The site on this target, an HTH hxlR-type domain-containing protein, posed a mixed chemical problem. Glutamates and arginines, which are costly to pull out of water without polar partners, lay beside a tyrosine, a glycine and a proline that offered surface for close packing.

Target sequence: METQPHGFRCGQRQLRVFRLVGKRWTLPILAALMYGPTRFSDVVRAVPGVSERVMSERLQELCEAGLVERRVAEGPPLGTWYRLTPHGEHLRPAIESLLEAAAALPE

Starting nanobody: DVQLVESGGGVVQPGGSLRLSCVASGYSVSSLFVGWYRQAPGKEREKVAHISTSGFTIYADSAKGRFTISRDESKNTVYLQMNSLRPEDTAAYYCRAFEPGSWDDYWGQGTLVTVSS

Backbone model:
Amino acid sequence: METQPHGFRCGQRQLRVFRLVGKRWTLPILAALMYGPTRFSDVVRAVPGVSERVMSERLQELCEAGLVERRVAEGPPLGTWYRLTPHGEHLRPAIESLLEAAAALPE
Amino acid sequence: DVQLVESGGGVVQPGGSLRLSCVASGYSVSSLFVGWYRQAPGKEREKVAHISTSGFTIYADSAKGRFTISRDESKNTVYLQMNSLRPEDTAAYYCRAFEPGSWDDYWGQGTLVTVSS
């Protein structure tokens, strides 16, 4: 079998992850959650420009993907809380690399 | 349970230096996300510096270039080296840790830093 030209070809698992993190707001949300369990309102505050409706959709998608987990807290403070799951923590090195790259970008 | 004990606070002149220590028990500091936070009188608690399990560090703008977060696994300790201290750095400093993937975080009791002439 002849070797093919050099190049990257996405597999199904890679495409799934890329589509998910490529949605607007998803990477900033994951970056906010790297600091530990976070209440919904605090995640919205951490991502300027996102609406609560869109935040709710993105968090739901991340939960369905098994990367984020939701818990309802009775208080204090009351509210819905989110954290990275152990699977979601596998994305931490990639997000940290993006944050480092962002700090190096020209102003 | 993770327990955190801060030390190293004190009174220092502007321009001076202090090193804060956060000694952890119950877990290895290399398995924890550890950060330093501060709260000045009448103000909200704010992030100062954070070190992840990989050693990746992030600093608040107010801390960049002056403060360094580090850890020493042999002593199970996270440090905050504070240089070029200013009066606005006066605050109670708290160590916070959490285990990635868990729901719980842990806070120390705080150590007081006063920068005054």

All structures and outcomes here were predictions, with no experiment behind them. Residues are numbered sequentially along each chain, without an antibody scheme, and every substitution was in the binder.

At the start, the binder's CDR2 met target Tyr35, Glu96 and Glu100, and CDR1 touched target Arg92. CDR3 reached across the target's Gly36–Pro37 loop to the neighbouring strands.

## Round 1: CDR1 and CDR2

Grafting Phe33 to Tyr, Ser52 to Asn and Ser54 to Asn onto the starting design loosened its predicted grip. Phe33 had rested on target Arg92, and both serines had hydrogen-bonded to target Glu96. The longer amides may have fitted that carboxylate poorly, but the variant could not be placed reliably.

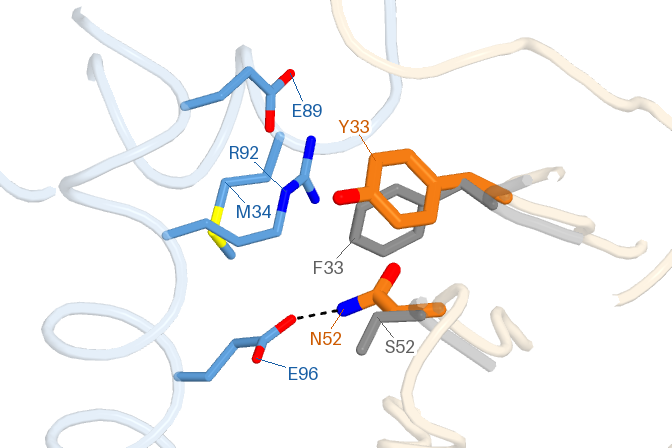
Phe33 to Tyr and Ser52 to Asn near target Arg92 and Glu96, with old side chains gray, new ones orange and target residues blue. In every panel, a dashed line is a polar contact in that particular model; only those that persist from model to model count as bonds in the text.

## Round 2: CDR3

With Phe98 to Ser, Gly101 to Leu and Ser102 to Asp, modelled engagement waned sharply. Phe98 had covered target Tyr35 and Gly36, while the Gly101 backbone had hydrogen-bonded to target Arg83 and Glu89. No dependable pose emerged, perhaps because the ring was gone or leucine strained the loop.

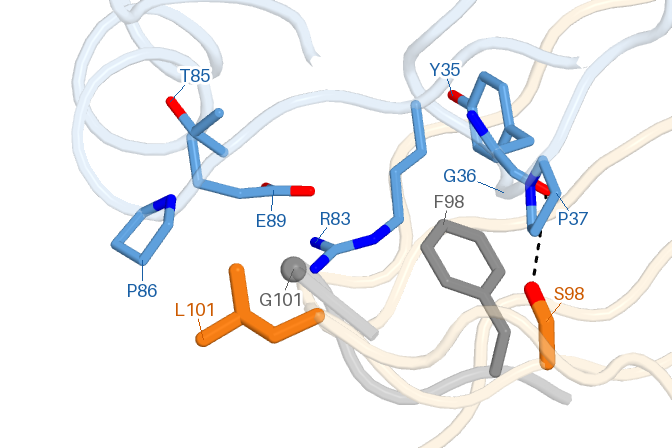
Gly101 to Leu and Phe98 to Ser near target Tyr35, Arg83 and Glu89.

## Round 3: Positions 54, 56 and 102

For Ser54 to Tyr, Phe56 to Ile and Ser102 to Tyr, the computed effect on binding was strongly unfavorable. Phe56 had lain along target Glu96 and Glu100. Losing that flat face, or crowding the serine sites, could explain the result, although the new contacts were uncertain.

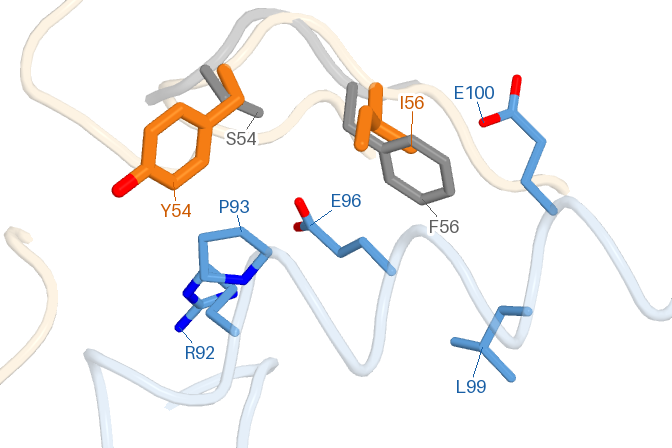
Phe56 to Ile and Ser54 to Tyr near target Glu96 and Glu100.

## Round 4: Positions 98, 102 and 103

Calculations indicated that Phe98 to Leu, Ser102 to Trp and Trp103 to Gln greatly disfavored complex formation. Trp103 had nestled against target Pro37 and the strand residues Glu69 to Arg71 and Trp81 to Arg83. Glutamine probably could not replace so broad an indole surface, though no trustworthy model showed this.

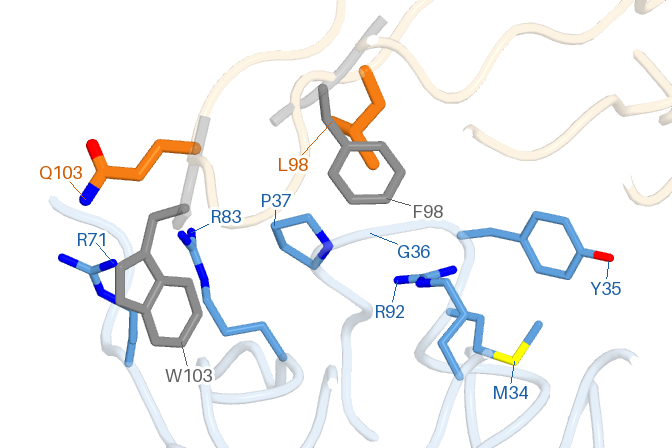
Trp103 to Gln and Phe98 to Leu near target Pro37, Arg71 and Arg83.

## Round 5: Positions 56, 96 and 98

With Phe56 to Tyr, Arg96 to Ala and Phe98 to Ile, predicted affinity fell steeply. The binder's Arg96 had hydrogen-bonded to the backbone of target Tyr35, which an alanine side chain cannot do. With both phenylalanines also changed and the pose unresolved, the cause stayed open.

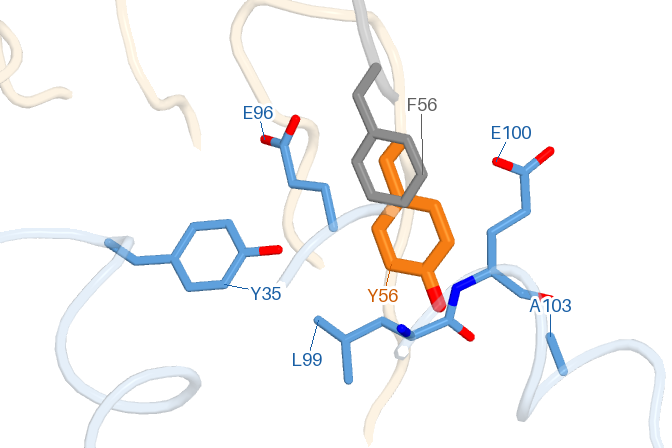
Phe56 to Tyr near target Glu96, Leu99 and Glu100.

## Round 6: Positions 57 and 105

After Thr57 to Ile and Asp105 to Glu, expected affinity roughly held. Neither position touched the target steadily before or after, which probably explains the indifference. The starting design remained the current lead.

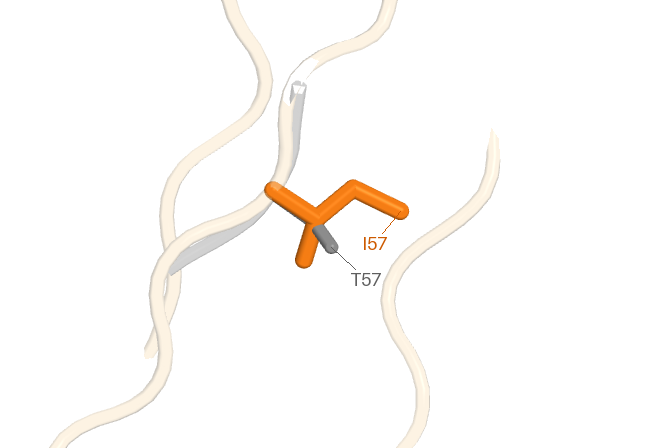
Thr57 to Ile, with no target residue close enough to draw.

## Round 7: Positions 98, 101 and 102

Putting Phe98 to Tyr, Gly101 to Lys and Ser102 to Tyr into the current lead greatly loosened its modelled grip. All added bulk where CDR3 approached the target's loop and Arg83. Crowding seemed plausible, but the variant found no convincing placement.

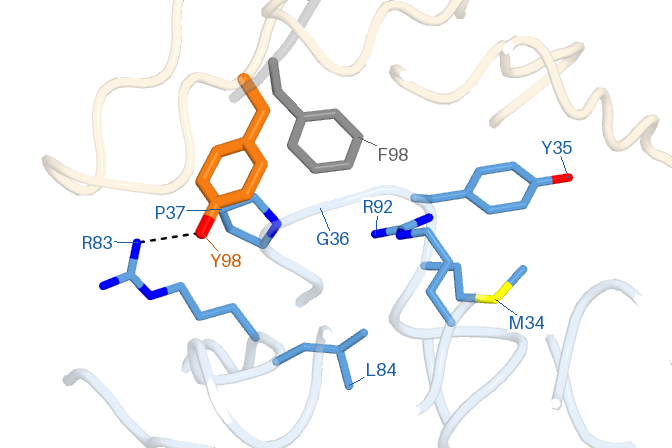
Phe98 to Tyr near target Tyr35, Gly36 and Pro37.

## Round 8: Positions 33, 98 and 99

With Phe33 to Asn, Phe98 to His and Glu99 to Met, predicted engagement intensified, and this variant became the current lead. Asn33 only grazed target Met34, Glu89 and Arg92, and position 99 still made no steady contact. His98 lay on target Gly36 and Pro37, where phenylalanine had covered Tyr35 and Gly36.

Elsewhere, binder Phe56 gained target Leu99, binder Ile58 reached target Tyr35, and binder Arg96 hydrogen-bonded to the backbone of target Pro37. Smaller side chains may have let the whole face settle, though no single substitution could be credited.

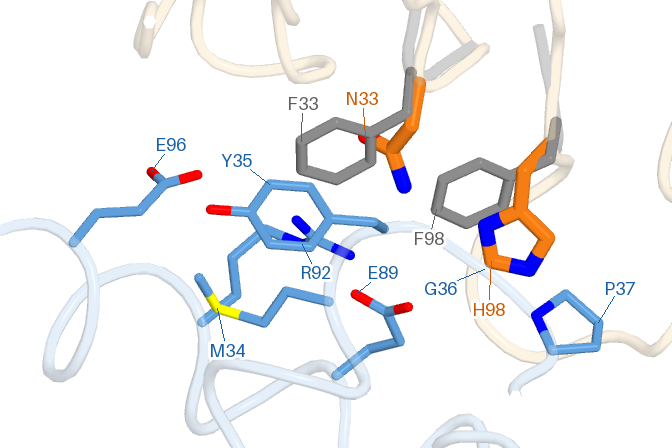
Phe98 to His and Phe33 to Asn near target Gly36, Pro37 and Arg92.

## Round 9: Positions 52 and 58

The computed effect of Ser52 to Ala and Ile58 to Thr on binding was favorable, and both were carried forward. Ala52 gave up the hydrogen bond to target Glu96, and Thr58 merely brushed target Tyr35. These lighter contacts did not explain the gain.

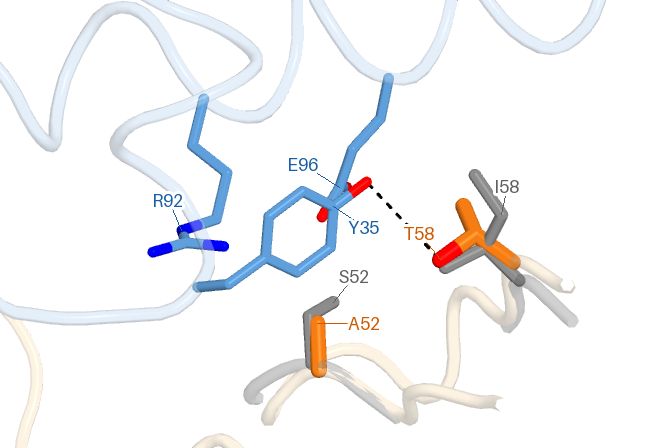
Ser52 to Ala and Ile58 to Thr near target Tyr35, Arg92 and Glu96.

## Round 10: Positions 100, 103 and 105

In the calculations, Pro100 to Glu, Trp103 to His and Asp105 to Tyr strongly disfavored the complex. Pro100 had leaned on target Glu89, so glutamate risked repulsion. Histidine offered less surface than Trp103, and tyrosine added bulk where Asp105 now met target Pro37. Without a credible pose, these remained guesses.

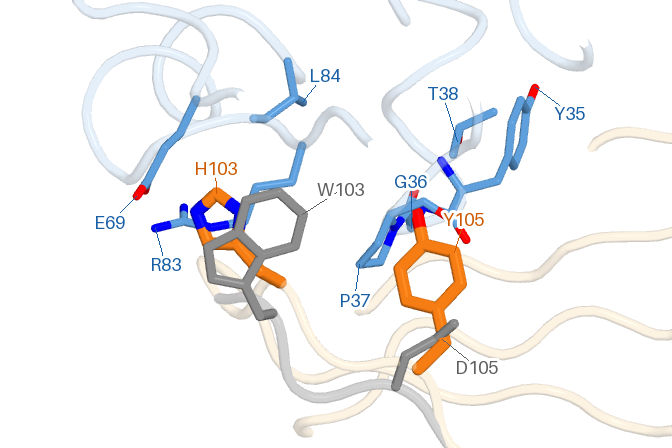
Trp103 to His and Asp105 to Tyr, laid onto the earlier pose near target Pro37 and Arg83.

## Round 11: Positions 31 and 58

With Ser31 to Thr and Thr58 to Val, predicted affinity stayed about where it was, and neither was kept. Position 31 had no steady partner, and valine skimmed target Tyr35 just as the similarly shaped threonine had.

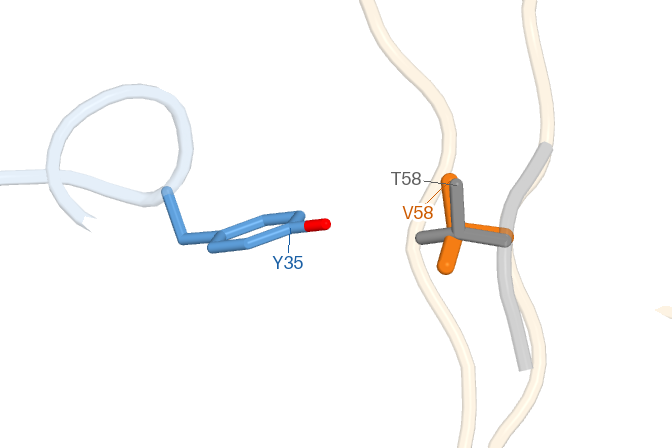
Thr58 to Val beside target Tyr35.

## Round 12: Positions 52, 101 and 103

As a result of Ala52 to Pro, Gly101 to Arg and Trp103 to Asp, expected affinity decreased greatly. The geometry was uncertain, but the earlier pose suggested like-charge trouble: Arg101 near target Arg83, and Asp103 near target Glu69. The indole was also lost.

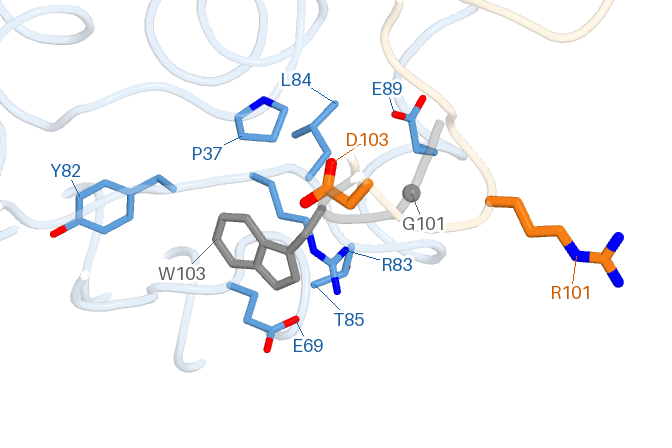
Trp103 to Asp and Gly101 to Arg, laid onto the earlier pose near target Glu69, Arg83 and Glu89.

## Round 13: Positions 56, 101 and 102

Grafting Phe56 to Val, Gly101 to Leu and Ser102 to Asp onto the current lead severely weakened its predicted hold, leaving no reliable pose. Valine may have been too short to span target Glu96 and Leu99, while leucine may have disturbed the glycine's backbone hydrogen bonds.

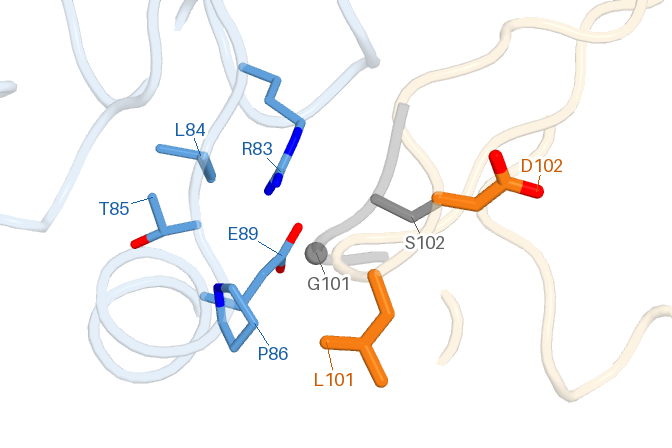
Gly101 to Leu and Ser102 to Asp, laid onto the earlier pose near target Arg83 and Glu89.

## Round 14: Positions 33, 98 and 102

With Asn33 to Gln, His98 to Tyr and Ser102 to Gln, modelled engagement waned. Gln33 hydrogen-bonded to target Arg92, Tyr98 added contact with target Tyr35 and a hydrogen bond to target Glu89, and Gln102 stayed peripheral. The richer contacts did not account for the decline.

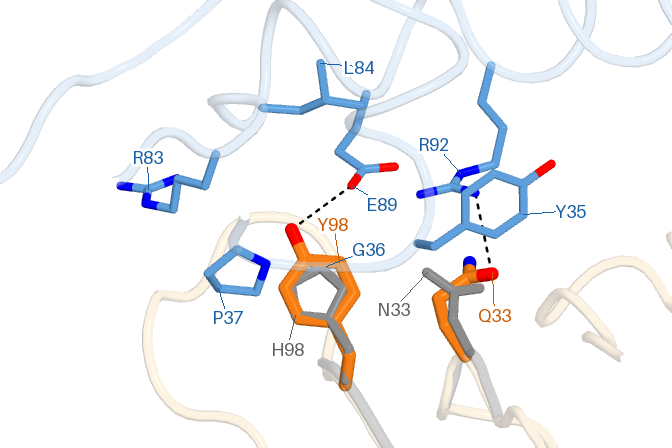
His98 to Tyr and Asn33 to Gln near target Tyr35, Glu89 and Arg92.

## Round 15: Positions 52, 98 and 100

For Ala52 to Ser, His98 to Tyr and Pro100 to Ser, the predicted effect on binding was very unfavorable. Ser52 regained its bond to target Glu96, Ser100 stayed on target Glu89, and Tyr98 hydrogen-bonded to target Arg92 and the Met34–Gly36 backbone. However, binder Arg96 and Asp105 lost their packing against target Gly36 and Pro37, respectively. The larger ring may have displaced its neighbours.

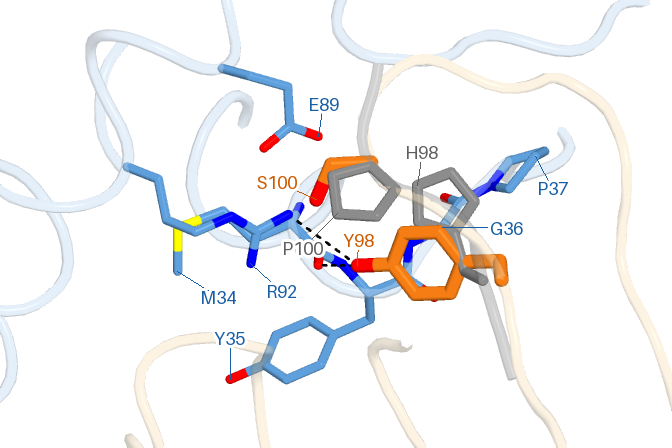
His98 to Tyr and Pro100 to Ser near target Gly36, Glu89 and Arg92.

## Round 16: Positions 32, 34 and 58

Calculations indicated that Leu32 to Tyr, Val34 to Ala and Thr58 to Val favored complex formation, and the variant became the current lead. Val58 now sat against target Tyr35, while neither CDR1 position made steady contact. Since the same valine had brought no gain in round 11, the CDR1 substitutions may have helped indirectly by reshaping their loop.

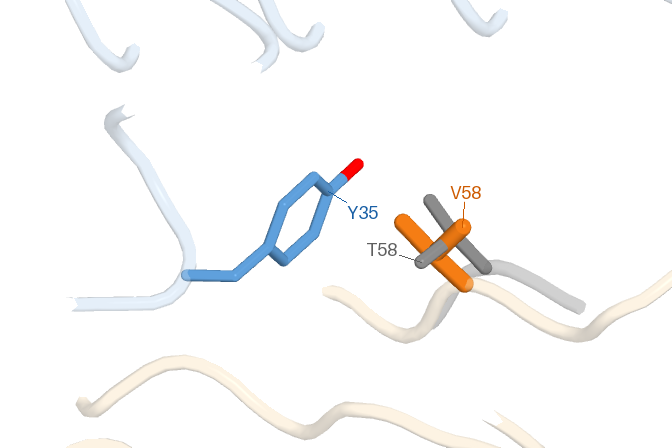
Thr58 to Val beside target Tyr35.

## Round 17: Positions 56, 58 and 100

With Phe56 to Met, Val58 to Pro and Pro100 to Asn, computed affinity fell. Met56 kept target Glu96 and Leu99 but lost Glu100, while Pro58 still met target Tyr35. New hydrogen bonds from binder Asn100 to target Arg92, and from binder Ser54 to target Glu96, apparently did not compensate.

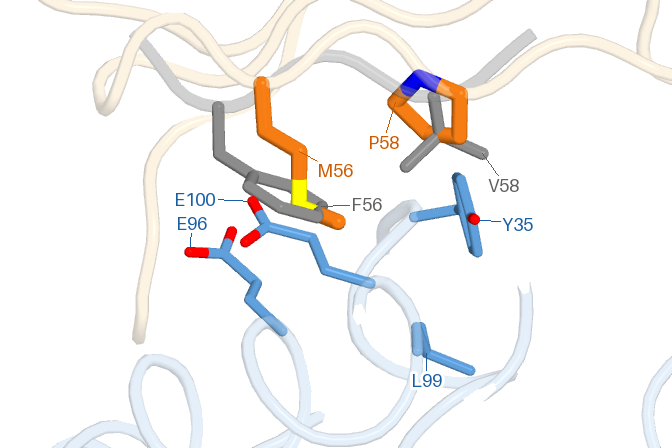
Phe56 to Met and Val58 to Pro near target Tyr35, Leu99 and Glu100.

## Round 18: Positions 52 and 56

As a result of Ala52 to Arg and Phe56 to Lys, predicted affinity decreased sharply. Both formed salt bridges with target Glu96, and Lys56 also paired with target Glu100. Yet Arg52 sat close to the like-charged target Arg92, position 56 lost target Leu99, and Val58 slipped off target Tyr35. Repulsion and lost packing probably outweighed the ion pairs.

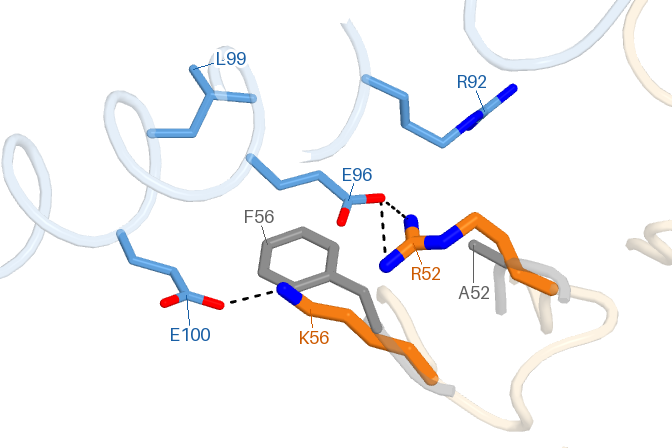
Phe56 to Lys and Ala52 to Arg near target Arg92, Glu96 and Glu100.

## What the target asked of a binder

The best design came from round 16 and was predicted to bind far better than the start, with moderate confidence in its interface. It carried Leu32 to Tyr, Phe33 to Asn, Val34 to Ala, Ser52 to Ala, Ile58 to Val, Phe98 to His and Glu99 to Met.

Final sequence: DVQLVESGGGVVQPGGSLRLSCVASGYSVSSYNAGWYRQAPGKEREKVAHIATSGFTVYADSAKGRFTISRDESKNTVYLQMNSLRPEDTAAYYCRAHMPGSWDDYWGQGTLVTVSS

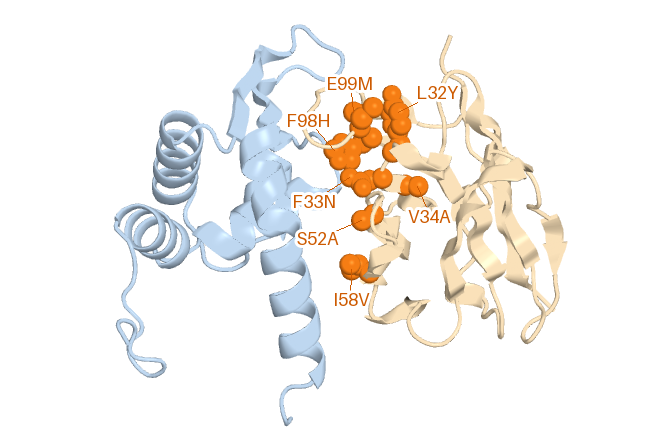
The final complex, with the target pale blue, the binder pale orange and side chains that differ from the start as orange spheres.

The predictions favored broad aromatic anchors, with binder Trp103 against the target's strands and Phe56 along the helix bearing target Leu99. They also favored keeping binder Pro100 and Gly101 at target Glu89. Around the target's Tyr35–Pro37 segment, the preferred binder offered Arg96 for backbone hydrogen bonds, a compact His98 ring, and packing from Lys47, His50, Val58 and Asp105. Binder Glu44 added a salt bridge to target Arg45, and modest side chains suited binder positions 33 and 52.

The predictions argued against replacing binder Trp103, Phe56 or Gly101, placing tyrosine at 98, or trading packing for extra hydrogen bonds and charges. Because substitutions always came in groups, each of these preferences remained an inference.